# Side-chain swaps in a minibinder against glutaredoxin

Target, a Veillonellaceae glutaredoxin: MKLYVSHLCPECPPVLELIKEKGLNIPVVNITGSMPELKEFLHLRDTRPEFDSRRAGGYVGVPGLVTDEDTILFDEDLKKYLEAK

Starting binder, 92 residues: SNYFSFDAMSDEKLQKMKDELTEKIREKFSGEEAKKALDEASIIAFSIAIALKNGIDPEEYVQNFFENADDDSDKVLKDITLEVIKKVLSSN

Predicted complex (target, then binder):
């Protein structure tokens, strides 16, 4: 699992708290922390179809979770996946 | 539900920064490199706008953001970004 967040995103702290509460060891990428982190995220965003609606709607696409099954989840689907762990 | 959205921010200065970044990026980049730089700049411009609202110096933010970027195209993008900040934020 890998979580993409922004330190400027108000929807990201609740997800980070859920991970902490469940004791999950998930790598976190802060897309607004450095250029290398932004590049990693945009490569994912440009190549994965799960981002199509977010690109079209003008959304950044964080928080976004890459699952152990190599799918990408957002919003309530992301939270449900983590709560089930 | 998605507060982190480009369209959710109707900041006049944000739009001016996006327009200036687009113009300058298209002067320096072409093809796929321009598309990539425009996508990067969109997120960077949004981040600068939020940094401003939180009282963070935008030039300091950009210097830190690019600190570990060593790609030549990243250096060009950094220079463009700093130039745009000066142009847009120095108006009366």
């Amino acid at each position: 699992m890998k979580l993409y967040v922004s330190h400027l995103c108000p929807e990201c702290p609740p997800v980070l708290e859920l991970i902490k509460e469940k004791g999950l060891n998930i790598p976190v990428v802060n897309i607004t922390g450095s250029m290398p982190e932004l590049k990693e995220f945009l490569h994912l965003r440009d190549t994965r179809p799960e981002f199509d609606s977010r690109r079209a709607g003008g959304y950044v696409g964080v928080p976004g979770l890459v699952t152990d099954e190599d799918t990408i989840l957002f919003d309530e689907d992301l939270k449900k996946y983590l709560e089930a762990k | 539900s998605n507060y982190f959205s480009f369209d959710a921010m109707s900041d006049e200065k944000l739009q001016k920064m996006k327009d200036e970044l687009t113009e300058k990026i298209r002067e320096k980049f072409s093809g796929e490199e321009a598309k990539k730089a425009l996508d990067e700049a969109s997120i960077i411009a949004f981040s600068i706008a939020i940094a401003l609202k939180n009282g963070i110096d935008p030039e300091e933010y950009v210097q830190n953001f690019f600190e570990n970027a060593d790609d030549d195209s990243d250096k060009v993008l950094k220079d463009i970004t700093l130039e745009v900040i000066k142009k847009v934020l120095s108006s009366n």

The site on the target spans the loops around Leu8, Thr32 and Val60 and the helical stretch from Met35 to Asp46. Every structure here is predicted, and each outcome is computed from its interface rather than measured.

Each mutant is built on and compared with the reference, the best design so far. Swapped residues are always the binder's, and the partners they touch are the target's.

## Phenylalanine 4 to tryptophan, isoleucine 43 to phenylalanine, alanine 69 to glycine

Loop residue Phe4 rests against Ser6, Leu8, Cys9, Val60 and Val62. Ile43, in helix 2, meets Leu38 and Leu42, and loop residue Ala69 touches Met35.

The mutant outperforms the starting design in silico and becomes the reference. Trp4 adds Pro10 and a backbone hydrogen bond with Val60, Phe43 extends to Arg45 and Val60, and Gly69 loses contact. Larger rings may cover this greasy surface better, though no swap is isolated.

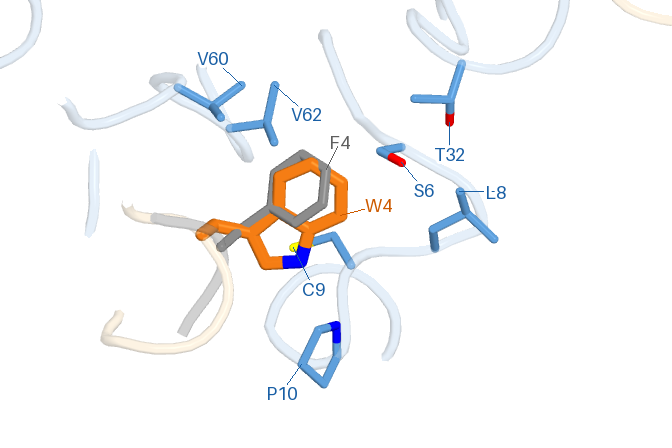
Phenylalanine 4 to tryptophan near Leu8, Pro10 and Val60, with the old side chain gray, the new one orange and target residues blue. These views use one predicted model apiece and draw its polar contacts as dashes; some don't hold up in repeat predictions, and the text doesn't count them.

## Serine 5 to asparagine, aspartate 39 to arginine

Loop residue Ser5 lies against Tyr59, while Asp39 in helix 2 sits near the like-charged Asp46.

In silico this pair outperforms the reference and is carried forward. Asn5 adds a hydrogen bond to the Gly57 backbone, and Arg39 forms a salt bridge with Asp46. Turning repulsion into attraction plausibly helps, as may the new bond.

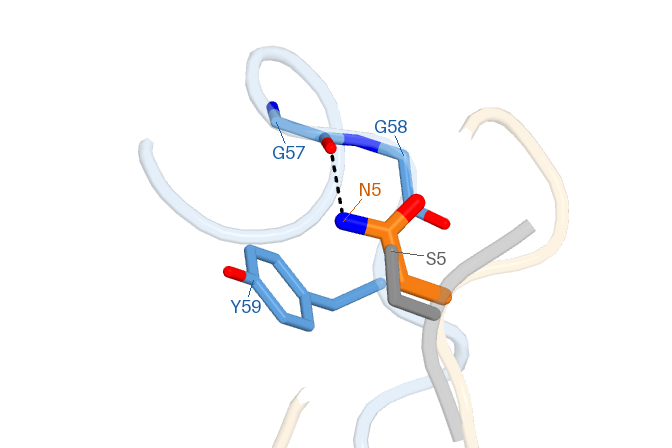
Serine 5 to asparagine, beside target Gly57, Gly58 and Tyr59.

## Asparagine 5 to aspartate, isoleucine 44 to valine, tyrosine 61 to phenylalanine

Asn5 bonds to the Gly57 backbone, Ile44 in helix 2 contacts Leu38, and Tyr61 in helix 3 bonds to the Thr32 backbone.

The mutant underperforms in silico. Both hydrogen bonds vanish, Val44 only grazes Leu38, and Phe61 settles against Leu8. Aspartate and phenylalanine lack side-chain donors, which may account for part of the decline.

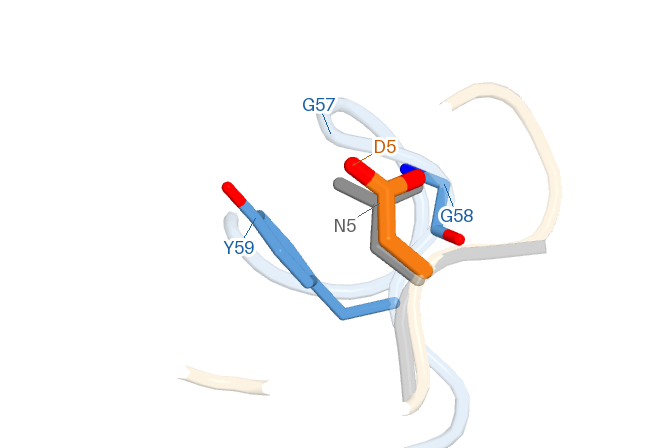
Asparagine 5 to aspartate, with target Gly57, Gly58 and Tyr59.

## Aspartate 74 to tyrosine

Asp74, in helix 4, forms a salt bridge with Lys39.

The result is about level in silico, so the reference stays. Tyr74 lies across Met35, Pro36 and Lys39, and binder Asp71 also loses its bridge to Lys39. New packing seems to offset the lost charge pairing.

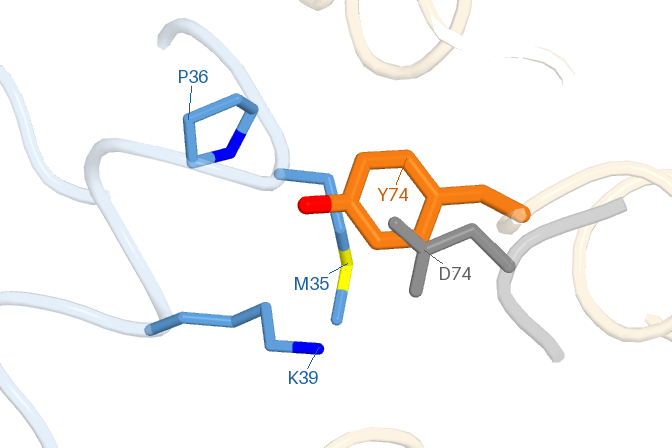
Aspartate 74 to tyrosine, near target Met35, Pro36 and Lys39.

## Leucine 77 to asparagine

Leu77, also in helix 4, just brushes Met35.

This swap underperforms in silico. Asn77 makes no lasting contact, but so small a loss explains little. Leucine may instead support the binder's own helix packing.

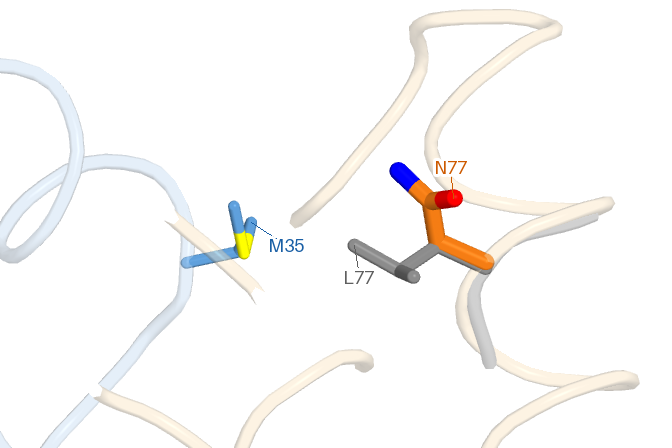
Leucine 77 to asparagine, shown with target Met35.

## Serine 1 to threonine, phenylalanine 6 to valine, phenylalanine 43 to leucine

In the N-terminal loop, Ser1 hydrogen-bonds to Glu11, and Phe6 touches Val60 while pairing backbones with Gly58. Phe43 spans Leu38, Leu42, Arg45 and Val60.

Together the swaps underperform in silico. Thr1 drops the bond, Val6 keeps Gly58 but misses Val60, and Leu43 falls short of Arg45. The smaller hydrophobic side chains probably cover less of the target.

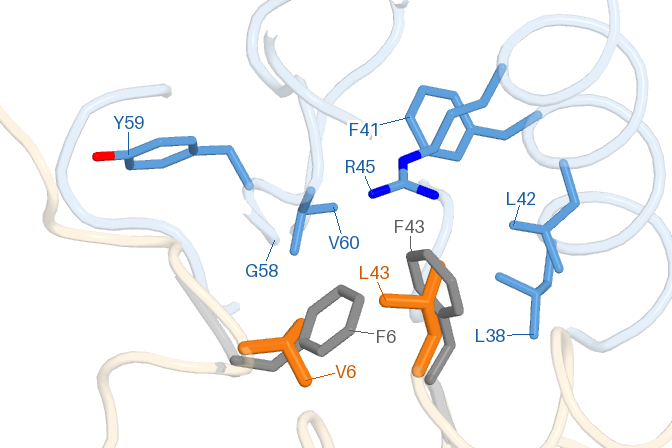
Phenylalanine 43 to leucine and phenylalanine 6 to valine, around target Leu42, Arg45 and Val60.

## Glutamate 40 to leucine, leucine 77 to alanine

Glu40 in helix 2 leans on Met35, which Leu77 skims.

The mutant underperforms in silico by a wide margin. Leu40 reaches Met35, Leu38 and Lys39, but Ala77 has no stable partner and binder Ile44 leaves Leu38. Leu40 may crowd its neighbor, and removing Leu77 was already costly alone.

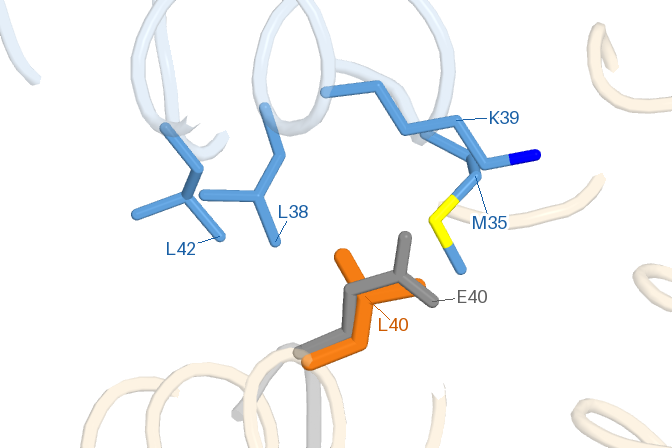
Glutamate 40 to leucine, among target Met35, Leu38, Lys39 and Leu42.

## Phenylalanine 66 to methionine, aspartate 71 to glycine, aspartate 74 to phenylalanine

Phe66 in helix 3 rests on Met35. Loop residue Asp71 and Asp74 both pair with Lys39.

In silico, the combination underperforms heavily. Met66 hardly reaches Met35, Phe74 moves against it, and both salt bridges disappear. The Tyr74 mutant tolerated losing those bridges, so losing the Phe66 ring or loosening the loop with glycine may also matter.

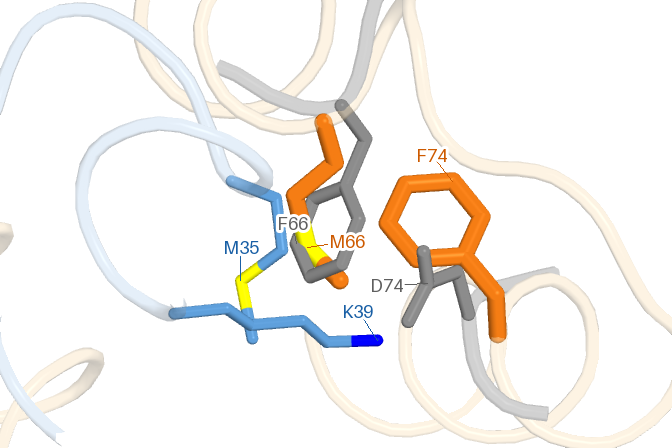
Aspartate 74 to phenylalanine and phenylalanine 66 to methionine, by target Met35 and Lys39.

## Phenylalanine 43 to valine, phenylalanine 65 to histidine

Phe43 stretches from Leu38 to Val60. Phe65, in helix 3, covers Thr32 through Met35 plus Leu38, and shares a backbone hydrogen bond with Met35.

This mutant underperforms in silico. Val43 retains only Leu38, whereas His65 keeps most partners and bonds to the Thr32 backbone. That bond apparently cannot repay the reduced nonpolar coverage.

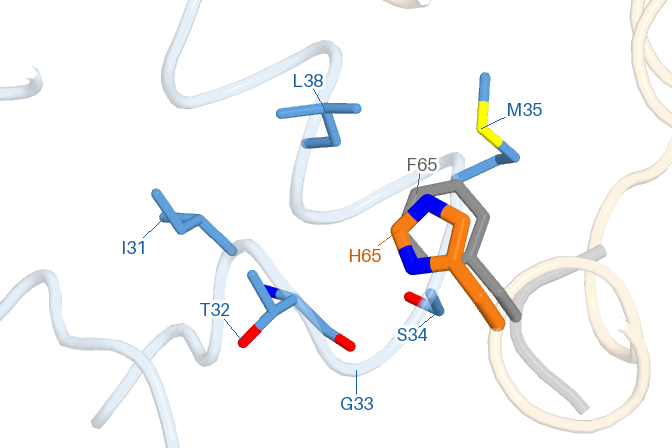
Phenylalanine 65 to histidine, against target Ile31 through Met35 and Leu38.

## Tyrosine 3 to histidine, phenylalanine 6 to leucine, lysine 78 to phenylalanine

Loop residue Tyr3 touches Pro10, Phe6 engages Gly58 and Val60, and Lys78 in helix 4 has no consistent partner.

The trio outperforms the reference in silico and replaces it. His3 lightly touches Glu11 and Tyr59, Leu6 preserves the contacts of Phe6, and Phe78 stays off the target. These contacts do not explain the gain.

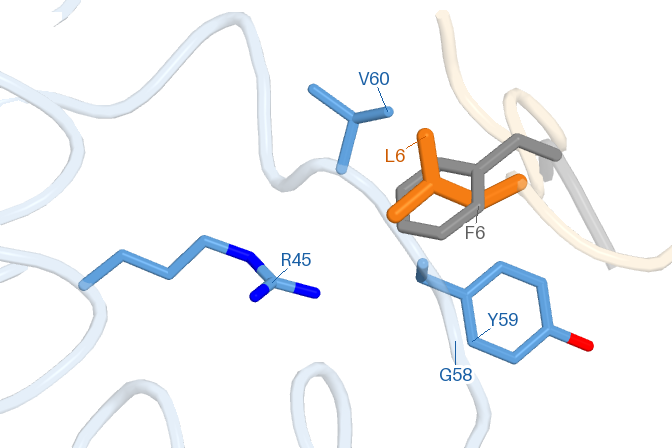
Phenylalanine 6 to leucine, near target Arg45, Gly58, Tyr59 and Val60.

## Aspartate 71 to glutamate

Asp71 reaches from its loop to pair with Lys39.

The swap outperforms the reference in silico and is kept. Glu71 makes the same salt bridge, while binder Glu40 gains Leu42 and binder Trp4 loses Val62. The extra methylene may let the charges meet more comfortably.

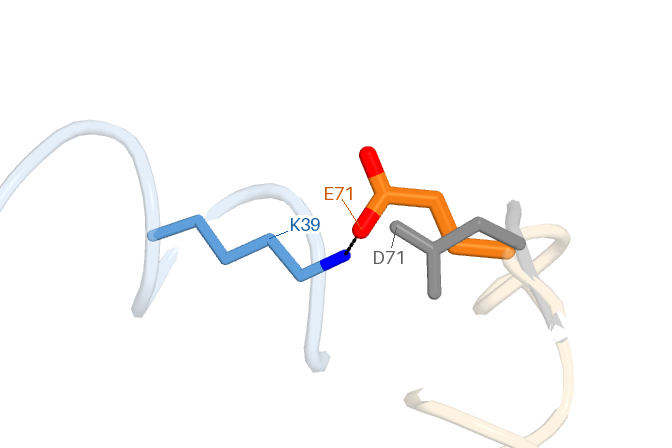
Aspartate 71 to glutamate, facing target Lys39.

## Asparagine 5 to proline, isoleucine 44 to proline, tyrosine 61 to glutamine

Asn5 and Tyr61 bond to the backbones of Gly57 and Thr32, respectively, and Ile44 contacts Leu38.

The mutant underperforms severely in silico. No reliable pose emerges, so new contacts cannot be assigned. Proline lacks a backbone NH and could disrupt helix 2 or reshape the N-terminal loop.

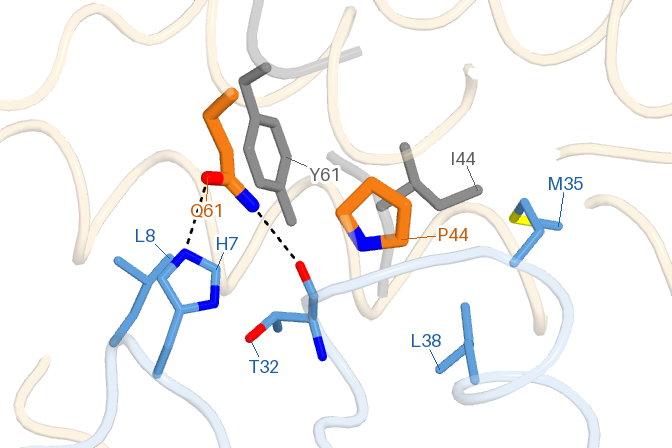
Tyrosine 61 to glutamine and isoleucine 44 to proline, with target Leu8, Thr32 and Leu38.

## Asparagine 2 to histidine, leucine 14 to glycine, leucine 21 to valine

Loop residue Asn2 makes a backbone hydrogen bond to Glu11. Leu14 and Leu21 sit in helix 1, off the interface.

In silico these swaps underperform. His2 merely grazes Glu11, and the other two remain out of contact. The lost bond may contribute, as may a helix weakened by glycine and valine.

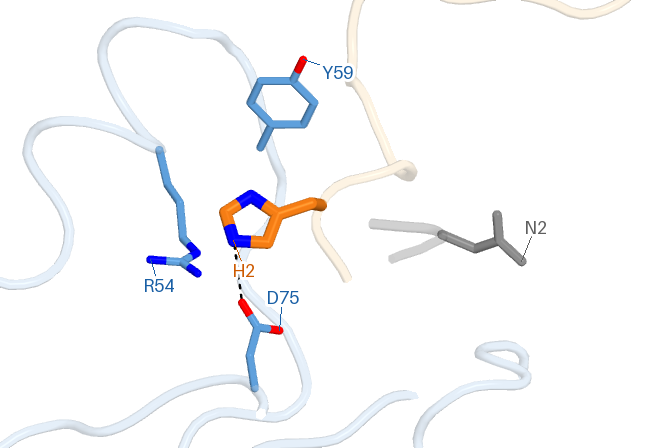
Asparagine 2 to histidine near target Arg54, Tyr59 and Asp75, with the old binder overlaid on the new pose.

## Serine 1 to asparagine, histidine 3 to lysine, phenylalanine 65 to valine

Ser1 skims Glu11. In the current reference, His3 lies against Tyr59 and hydrogen-bonds to Asp75 and, through its backbone, Glu11. Phe65 covers Thr32 through Met35 and Leu38.

The mutant underperforms markedly in silico. Asn1 contacts Glu11, but Lys3 loses the histidine's bonds and Val65 retains only Ser34 and Met35. Separate parts of the interface thus appear to loosen together.

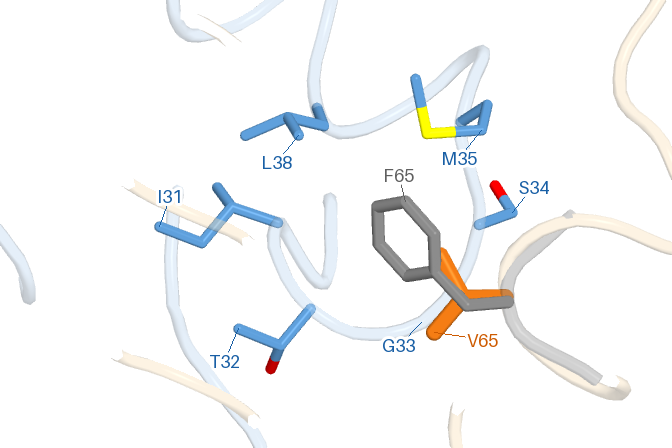
Phenylalanine 65 to valine, beside target Ile31 through Met35 and Leu38.

## Histidine 3 to arginine, glutamate 40 to phenylalanine, isoleucine 50 to leucine

His3 engages Glu11, Tyr59 and Asp75. In helix 2, Glu40 touches Met35 and Leu42, and Ile50 meets Leu8.

This set underperforms the reference greatly in silico. Arg3 disengages, binder Asn2 loses its Glu11 bond, and Leu50 keeps Leu8. Phe40 adds Leu38 and Lys39 while binder Ile44 leaves Leu38, as happened with Leu40, again suggesting crowding.

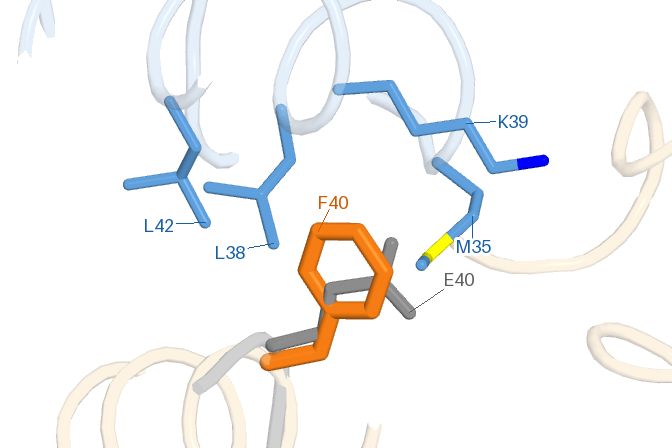
Glutamate 40 to phenylalanine, among target Met35, Leu38, Lys39 and Leu42.

## Aspartate 19 to lysine, asparagine 68 to aspartate

Asp19 in helix 1 has no target partner, and loop residue Asn68 brushes Pro36.

In silico the mutant roughly matches the reference, which is retained. Asp68 rests on Pro36 and Lys19 stays clear, so both positions seem peripheral.

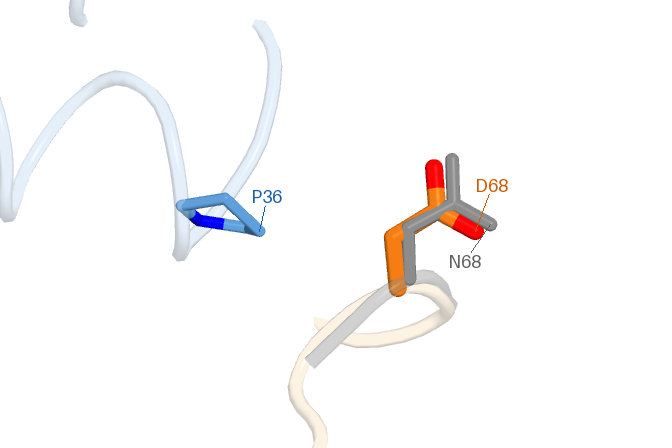
Asparagine 68 to aspartate, next to target Pro36.

## Asparagine 2 to serine, leucine 6 to aspartate, phenylalanine 43 to tyrosine

Asn2 bonds to Glu11, Leu6 engages Gly58 and Val60, and Phe43 spans Leu38, Leu42, Arg45 and Val60.

The swaps underperform sharply in silico. Tyr43 keeps those partners and adds a hydrogen bond to Arg45, but Ser2 shifts to Tyr59, Asp6 detaches, and binder Asn5 loses its Gly57 bond. A charge beside nonpolar Val60 may unsettle the loop.

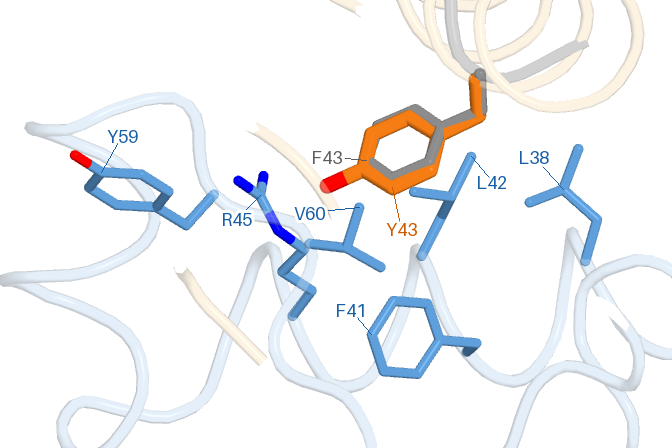
Phenylalanine 43 to tyrosine, near target Leu38, Leu42, Arg45 and Val60.

## What the predictions favor

The best design is the Glu71 mutant: SNHWNLDAMSDEKLQKMKDELTEKIREKFSGEEAKKALREASFIAFSIAIALKNGIDPEEYVQNFFENGDEDSDKVLFDITLEVIKKVLSSN

It carries His3, Trp4, Asn5, Leu6, Arg39, Phe43, Gly69, Glu71 and Phe78. It far outperforms the starting design in silico, with a confidently predicted interface.

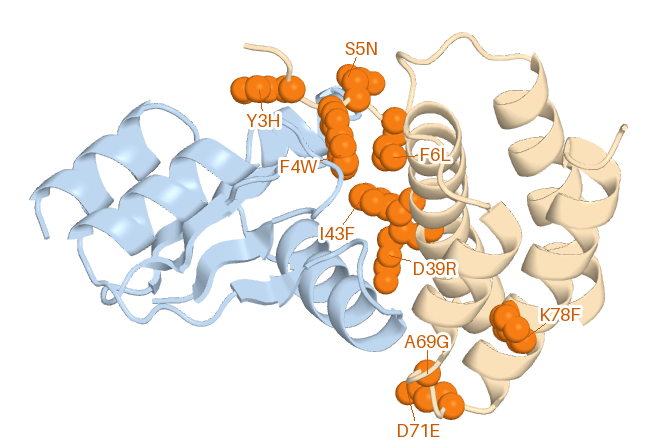
The final complex, with the target pale blue, the binder pale orange and side chains that differ from the start as orange spheres.

The predictions favor a binder loop that hydrogen-bonds to target Glu11, Gly57, Gly58 and Val60. That loop carries histidine at 3, a large aromatic at 4, a side-chain donor at 5 and leucine or phenylalanine at 6. On the helices, they favor binder Phe43 over target Leu38, Leu42 and Val60, binder Phe65 and Phe66 against target Met35, and binder Tyr61 bonded to target Thr32. Charges fare well when complementary: binder Arg39 faces target Asp46, and binder Glu71 faces target Lys39, while position 74 accepts aspartate or tyrosine.

The predictions disfavor replacing binder Leu77 with asparagine. Less certainly, because these swaps come in groups, they also disfavor shrinking the binder's rings at 43 and 65, hydrophobic bulk at 40, long basic side chains at 3, an acid at 5 or 6, and proline or glycine within its helices.